Scientist: The target is the bacterial large ribosomal subunit protein uL24: MAQRKLHVKIGDHVLVLSGKDKGKKGEILQVFVGKERAIVEGVNFITKHTRPDPQTQQGGVVEIEGTVHVSNLKVVCPRTDKPVRTKQRVVEKEVGGRKRIFRERISVVDNESVERTS

The starting minibinder is: GKYDGYMIIRRYKNMIRYFFRYKDKAVFLFVDKNGGIVLRVADPEEIFPFAAFGKKNLETALRLIEKVFEKYKDPEFKKFLKERAKEIFQ

In silico complex, binder last:
Amino acid sequence: MAQRKLHVKIGDHVLVLSGKDKGKKGEILQVFVGKERAIVEGVNFITKHTRPDPQTQQGGVVEIEGTVHVSNLKVVCPRTDKPVRTKQRVVEKEVGGRKRIFRERISVVDNESVERTS
Amino acid sequence: GKYDGYMIIRRYKNMIRYFFRYKDKAVFLFVDKNGGIVLRVADPEEIFPFAAFGKKNLETALRLIEKVFEKYKDPEFKKFLKERAKEIFQ
């Protein structure tokens, strides 16, 4: 039951590295960790055909954002708006009077956090 | 909290996409100019499309929301979705 860790998270801005959307940037709206895929805003529009709705007796054809494999995504630095490699940094914080260990992703370029918190 | 009814709207040439979150779920509502409506619900494991085509958007969306309820059995999520649909389609 080991959980896979991905280099991207919901809320990240990412650059698409390959495929028909190469060079596009977008926000990650959802991540599917087990599949190593994500939905990126504005990326990979595909056409879906749907079954007829019994009420209307019509089927739908709409364009929706499909998924993108995370290997095609690179985190975009919030400070420079450029793609960067990241590494993890251990951070100790006091929570309720106790020291807790947190891991944050940082840019290898400037060693500053790339986390996009609320 | 800070997620109480917040929507992100993106307009494309032939459709509008509404995005909002409910707990661990991402909800995408696509409305095309020709009457297609797609409601996608993504949880951390998978994504499910619910789609229809119709003349009356709110009525169609409410039918799709019933299908979402059949999948998830969550009355509060159903209520949340109905409120969002009413905001969108009045």

Colleague: All structures and binding effects here are computed, and would need experiments to confirm them.

Scientist: The first trial puts R10Y in the binder's first strand and G54Q in a loop. What happens?

Colleague: The predicted effect is negative. R10 forms a salt bridge with target E41, which neutral tyrosine cannot reproduce, while G54 grazes target T56 and Q58. The variant cannot be placed reliably on the target, so its contacts are unknown and neither mutation can be singled out. The starting design remains the template for further changes.

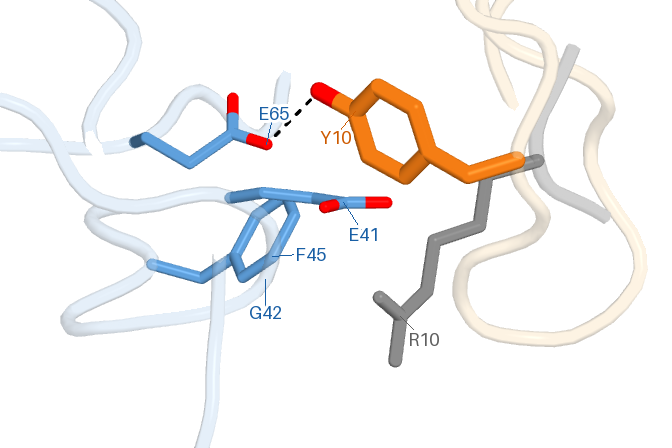
R10Y is shown with the old side chain in gray, the new one in orange, and target E41, G42, F45 and E65 in blue. Dashes in these pictures mark polar contacts in a single prediction; the text counts only contacts that most of the models share.

Scientist: What about P49I, in the fifth strand?

Colleague: This is expected to be a stronger binder, and it becomes the template. Proline has no lasting contact, whereas isoleucine rests against target K48, although binder R10 loses its packing against target E41. Isoleucine favors strands and can cover the hydrocarbon part of a lysine, and either property may help.

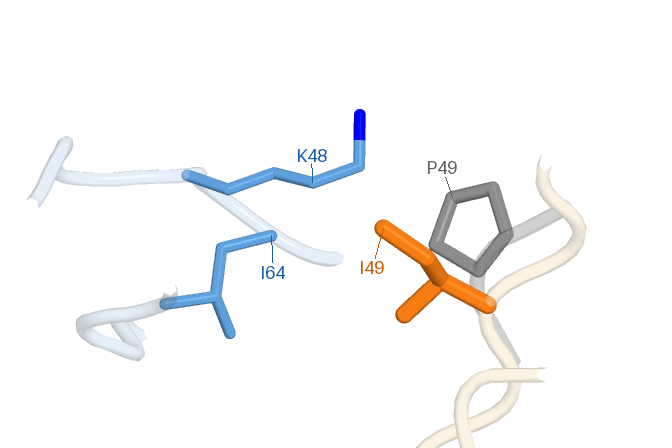
P49I is drawn with target K48 and I64.

Scientist: How does F30R fare in the third strand?

Colleague: It is expected to be a weaker binder, so F30 stays. Phenylalanine lies against target I64, while arginine instead hydrogen-bonds to the backbone of target E63. Binder Y12, F28 and F53 lose contacts as I47 and I49 gain some. A long, charged side chain may unsettle this nonpolar patch.

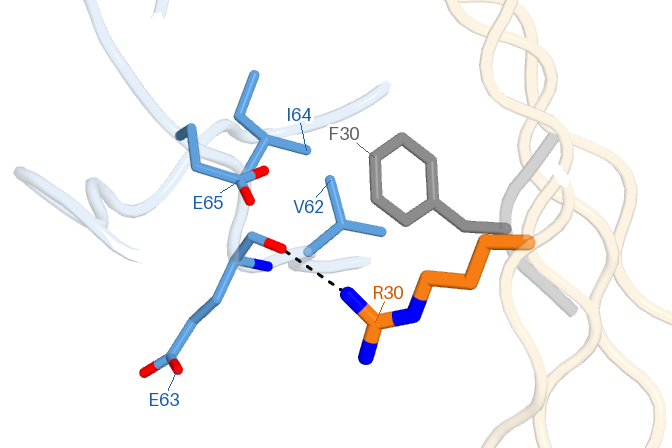
F30R is shown with target V62, E63, I64 and E65.

Scientist: And reversing a charge in the first helix, with R63E?

Colleague: Predicted binding is about the same, and the template keeps R63. Arginine makes a salt bridge with target D53 and a hydrogen bond with target Q55. Glutamate holds on to neither, which suggests that these polar contacts contribute little overall.

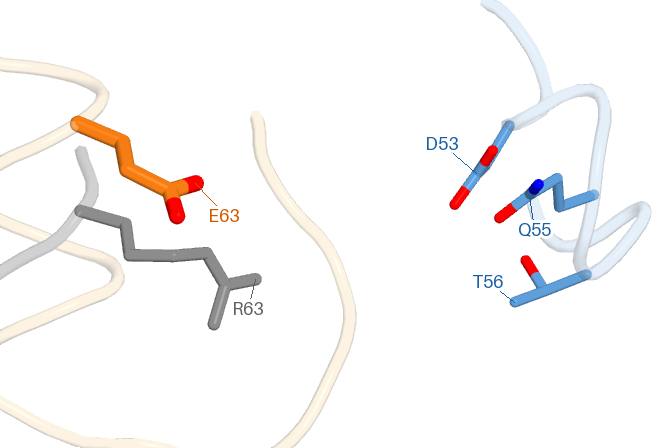
R63E appears alongside target D53, Q55 and T56.

Scientist: What comes of R10V in the first strand with V38M in the fourth?

Colleague: The pair has a negative predicted effect and is dropped. Valine gives up the salt bridge to target E41, while methionine meets target V62 just as V38 does. Binder K13 gains a salt bridge with target E63. The lost pairing at position 10 is a plausible cause, though the mutations are not separated.

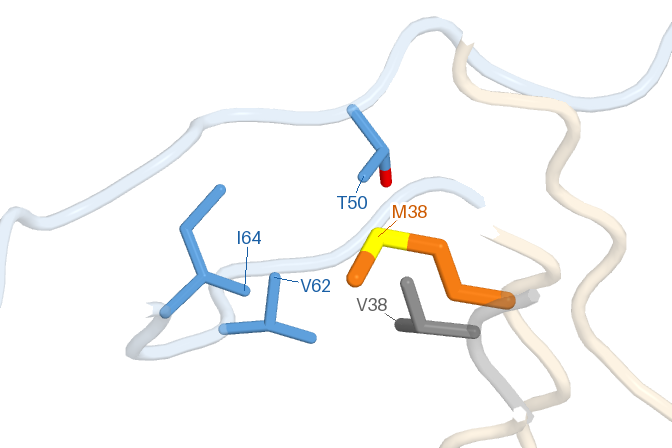
V38M is drawn with target T50, V62 and I64.

Scientist: Next are K2L, in a loop, and G36M, in the fourth strand.

Colleague: That variant is expected to be a much stronger binder, and both mutations enter the template. Leucine only brushes target E27, where lysine has a salt bridge, and binder A26, F28 and A42 lose some packing. Methionine, however, reaches target G60 from a position that had no steady contact. A target glycine leaves its backbone accessible, so covering it may be valuable, but the gain belongs to the pair.

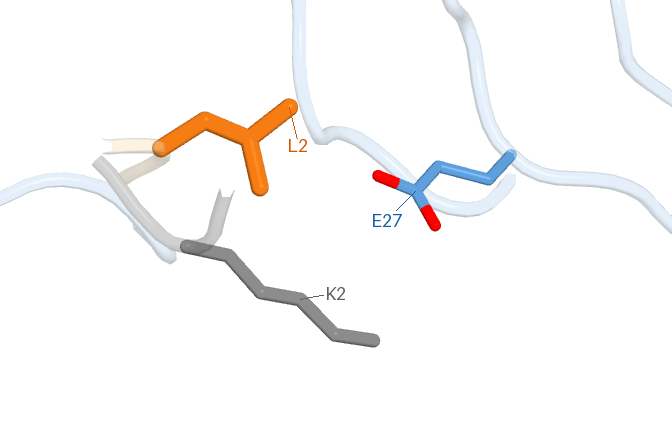
K2L is shown with target E27.

Scientist: How about D43K in the fourth strand and P44S in the adjoining loop?

Colleague: The predicted effect is strongly negative, and neither is kept. D43 lightly touches target Q30 and F32; lysine loses that, while serine, like proline, only skims the surface. Nearby, backbone hydrogen bonds disappear from binder D24 and A42 to target Q30, and from binder E45 to target K35. Despite new packing by Y12 and E45, the pair may disturb how this edge sits.

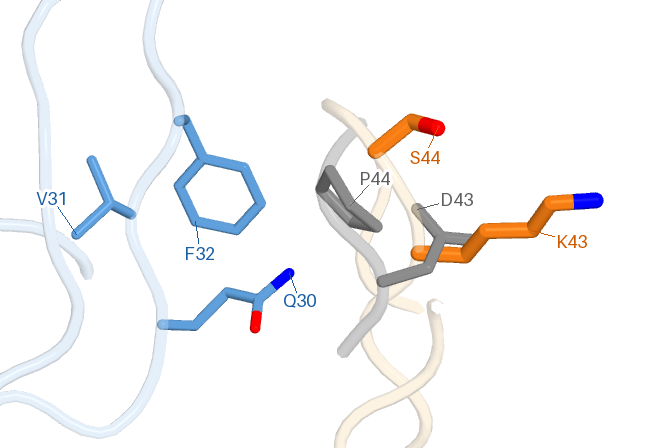
D43K and P44S appear with target Q30, V31 and F32.

Scientist: What do I8R in the first strand and M36L in the fourth do?

Colleague: Together they have a positive predicted effect and are carried forward. I8 has no stable partner, but arginine forms salt bridges with target E27 and E41. Leucine preserves the contact with target G60, and binder F28, A42 and F53 gain packing. Matching the acidic patch is an appealing explanation, although I8R is not tested alone.

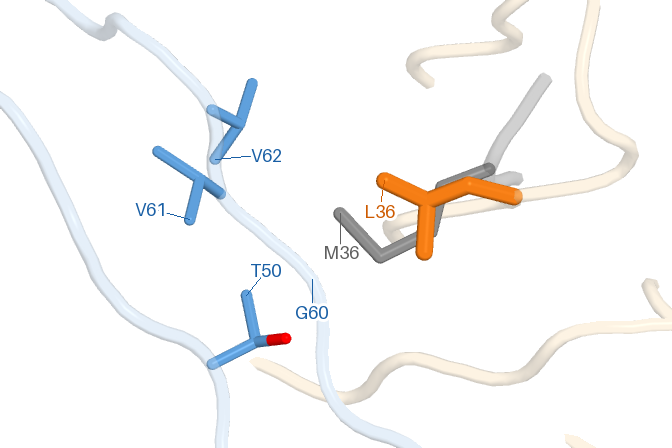
M36L is drawn with target T50, G60, V61 and V62.

Scientist: Suppose F30L in the third strand comes with L36M, restoring methionine.

Colleague: Expected binding hardly changes, so the template stands. Leucine covers target V62 and I64 as phenylalanine does, and methionine still meets target G60. These hydrophobic replacements seem to do equivalent jobs, with no evident need for a ring at position 30.

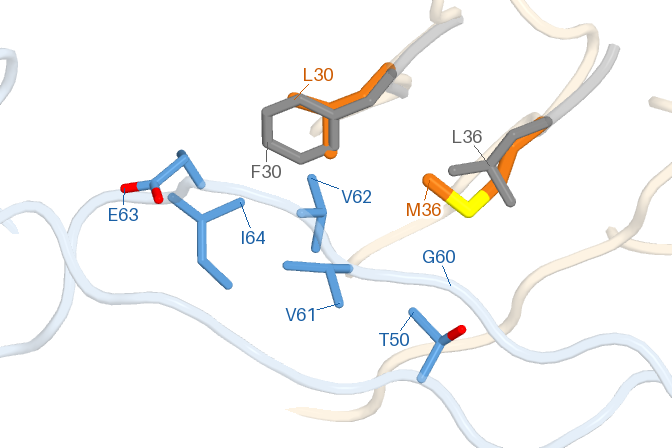
F30L and L36M are shown with target G60, V62 and I64.

Scientist: What follows from P44W in the loop and K67Y in the first helix?

Colleague: The result is expected to be a weaker binder and is set aside. Tryptophan, like proline, only grazes target Q30 through V33. Tyrosine just reaches target D53 and P54, where lysine has no steady contact. Hydrogen bonds to target Q30 rearrange, and binder F53 leaves target G59 and G60. The added bulk may shift the fit without burying much surface.

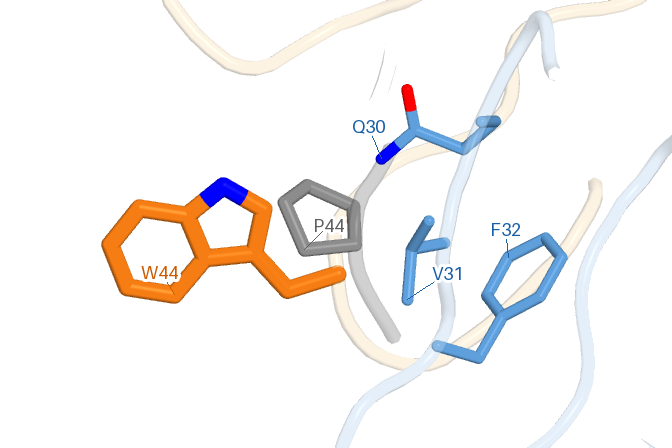
P44W appears beside target Q30, V31 and F32.

Scientist: And F28W with V38R, in the third and fourth strands?

Colleague: A much weaker binder is expected, so both are discarded. Tryptophan retains the contacts with target L29 and I39. Arginine stays against target V62 and adds a hydrogen bond to target T50, but binder L36 and F53 both lose target G60. Larger residues may crowd the sheet's face, or the charge may be costly beside a valine.

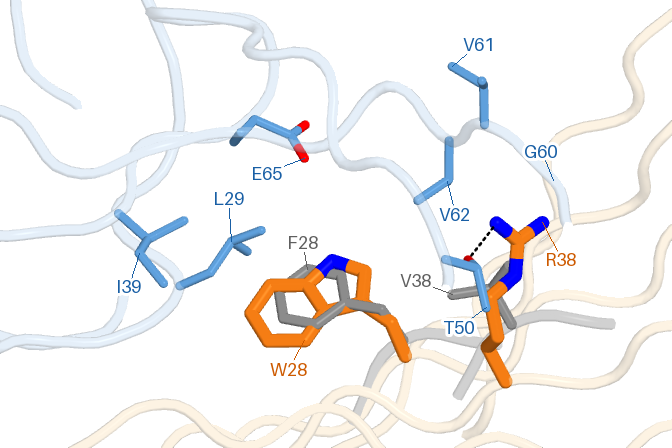
F28W and V38R are drawn with target L29, I39, T50 and V62.

Scientist: What is the effect of R17Q in the second strand plus P44E in the loop?

Colleague: It is predicted to be roughly neutral, and the template is unchanged. Glutamine loses arginine's salt bridges to target E41 and E65, but binder R10 picks up E65, possibly compensating. Glutamate at 44 remains as peripheral as proline.

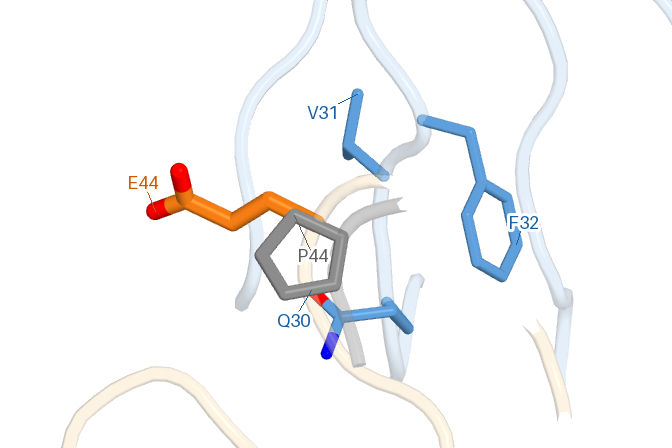
P44E is shown with target Q30, V31 and F32.

Scientist: Does E45F, in that same loop, make a difference?

Colleague: Little difference is predicted, and E45 stays. Its backbone hydrogen bond to target K35 gives way to glancing contacts with target F32 and K35. The ring apparently finds too little surface to add anything.

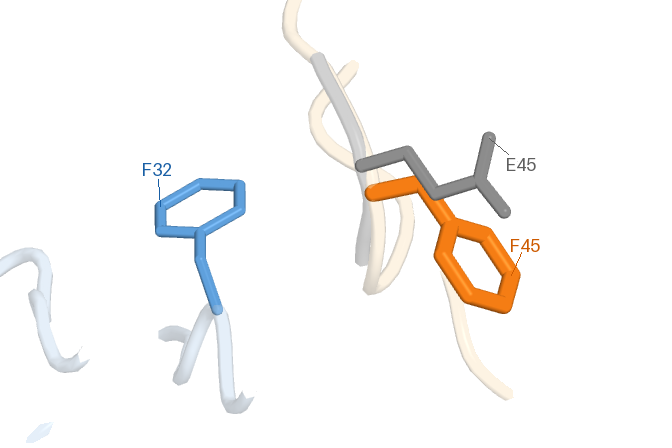
E45F appears with target F32.

Scientist: What if R17Q is paired with the loop mutation G5D?

Colleague: Predicted binding stays level, so neither is adopted. Position 5 has no steady contact as glycine or aspartate. Q17 again loses the salt bridges, and R10 again pairs with target E65, suggesting that neighboring arginines can share this role.

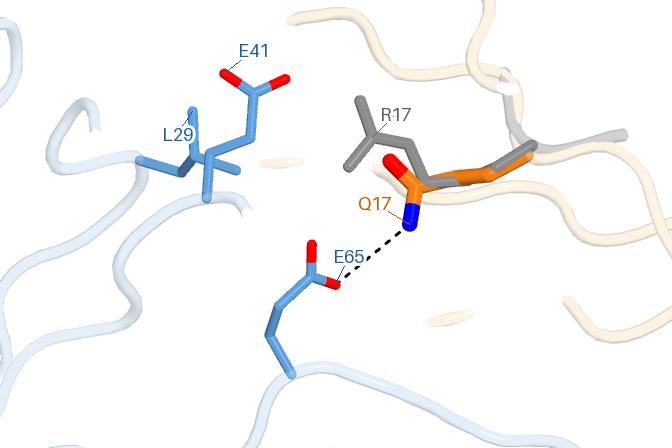
R17Q is drawn with target L29, E41 and E65.

Scientist: How do F30Q in the third strand and E46D in the fifth turn out?

Colleague: The variant is expected to bind about as well as the template, which is retained. Glutamine only skims target V62 and I64, where phenylalanine fits closely. Aspartate trades a faint contact with target F32 for a salt bridge to target K35, and binder L36 and R40 gain contacts. Gains may offset losses, so this does not show that F30Q alone is harmless.

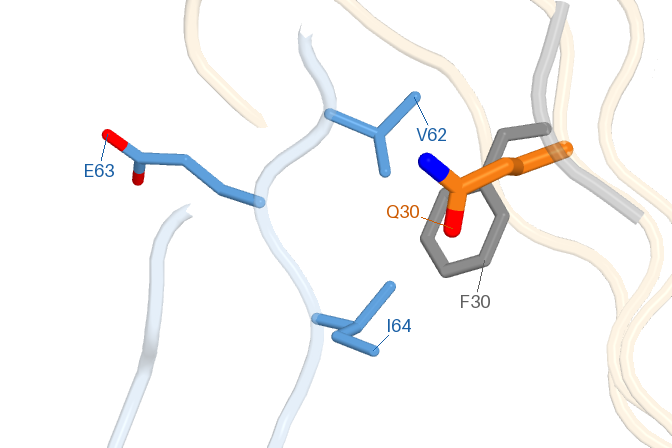
F30Q is shown with target V62, E63 and I64.

Scientist: What about L36V in the fourth strand and R63Y in the first helix?

Colleague: Their predicted effect is negative, and they are not kept. Valine touches target G59 as well as G60, and tyrosine replaces the salt bridge to target D53 with a hydrogen bond and packing. Meanwhile, binder F30 loses target V62, and F53 loses target G59 and G60. Since R63E is tolerated, the shorter, branched valine is a suspect, but tyrosine could also shift the fit.

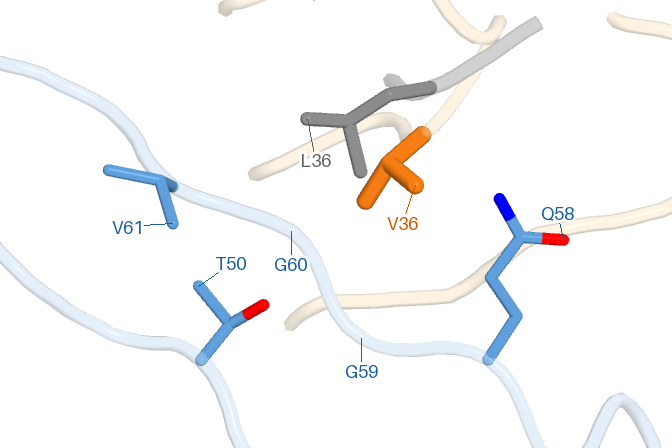
L36V appears with target T50, Q58, G59 and G60.

Scientist: And F53K, in the fifth strand?

Colleague: No clear change in binding is predicted, so F53 remains. Phenylalanine spans target Q58, G59 and G60, whereas lysine keeps only Q58, and binder R8 gains packing against target E41. This cautions against blaming earlier setbacks solely on lost F53 contacts.

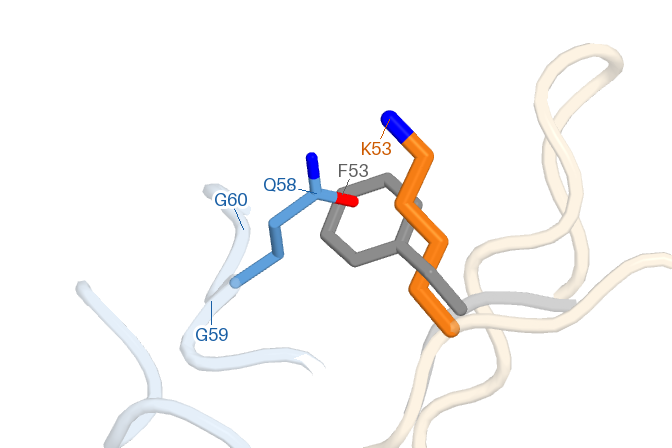
F53K is drawn with target Q58, G59 and G60.

Scientist: Which design is best overall?

Colleague: The template carrying K2L, I8R, G36L and P49I. It has a confidently modelled interface and is expected to be a much stronger binder than the start: GLYDGYMRIRRYKNMIRYFFRYKDKAVFLFVDKNGLIVLRVADPEEIFIFAAFGKKNLETALRLIEKVFEKYKDPEFKKFLKERAKEIFQ

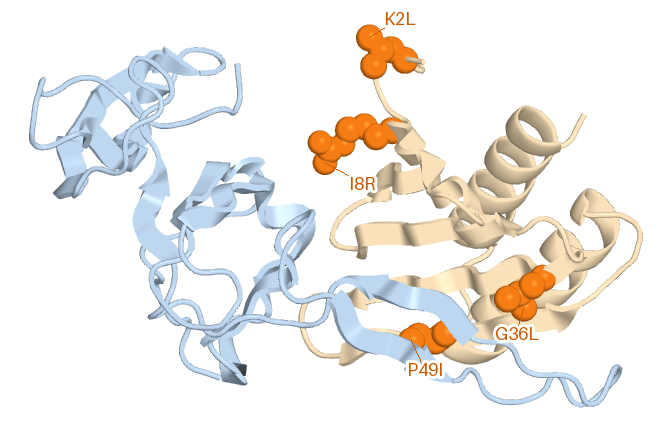
The final complex shows the target in pale blue and the binder in pale orange, with side chains that differ from the start as orange spheres.

Scientist: What does this target want from a binder?

Colleague: The predictions favor a sheet with positive charge beside a hydrophobic face. Binder arginines at 8, 10 and 17 meet target E27, E41 and E65, with R17 apparently replaceable when R10 is present. Binder F19 and F28 cover the target's L29 and I39 patch, while F30 and V38 cover its V62 and I64 patch. Leucine or methionine suits position 36 over target G60, and isoleucine suits 49 against target K48.

They also favor preserving the backbone hydrogen bonds to target Q30, while positions 45, 53 and 63 tolerate some change. They disfavor arginine at 30 and, on the evidence of paired mutations only, removing R10, enlarging 28 and 38, shortening 36 to valine, or combining D43K with P44S.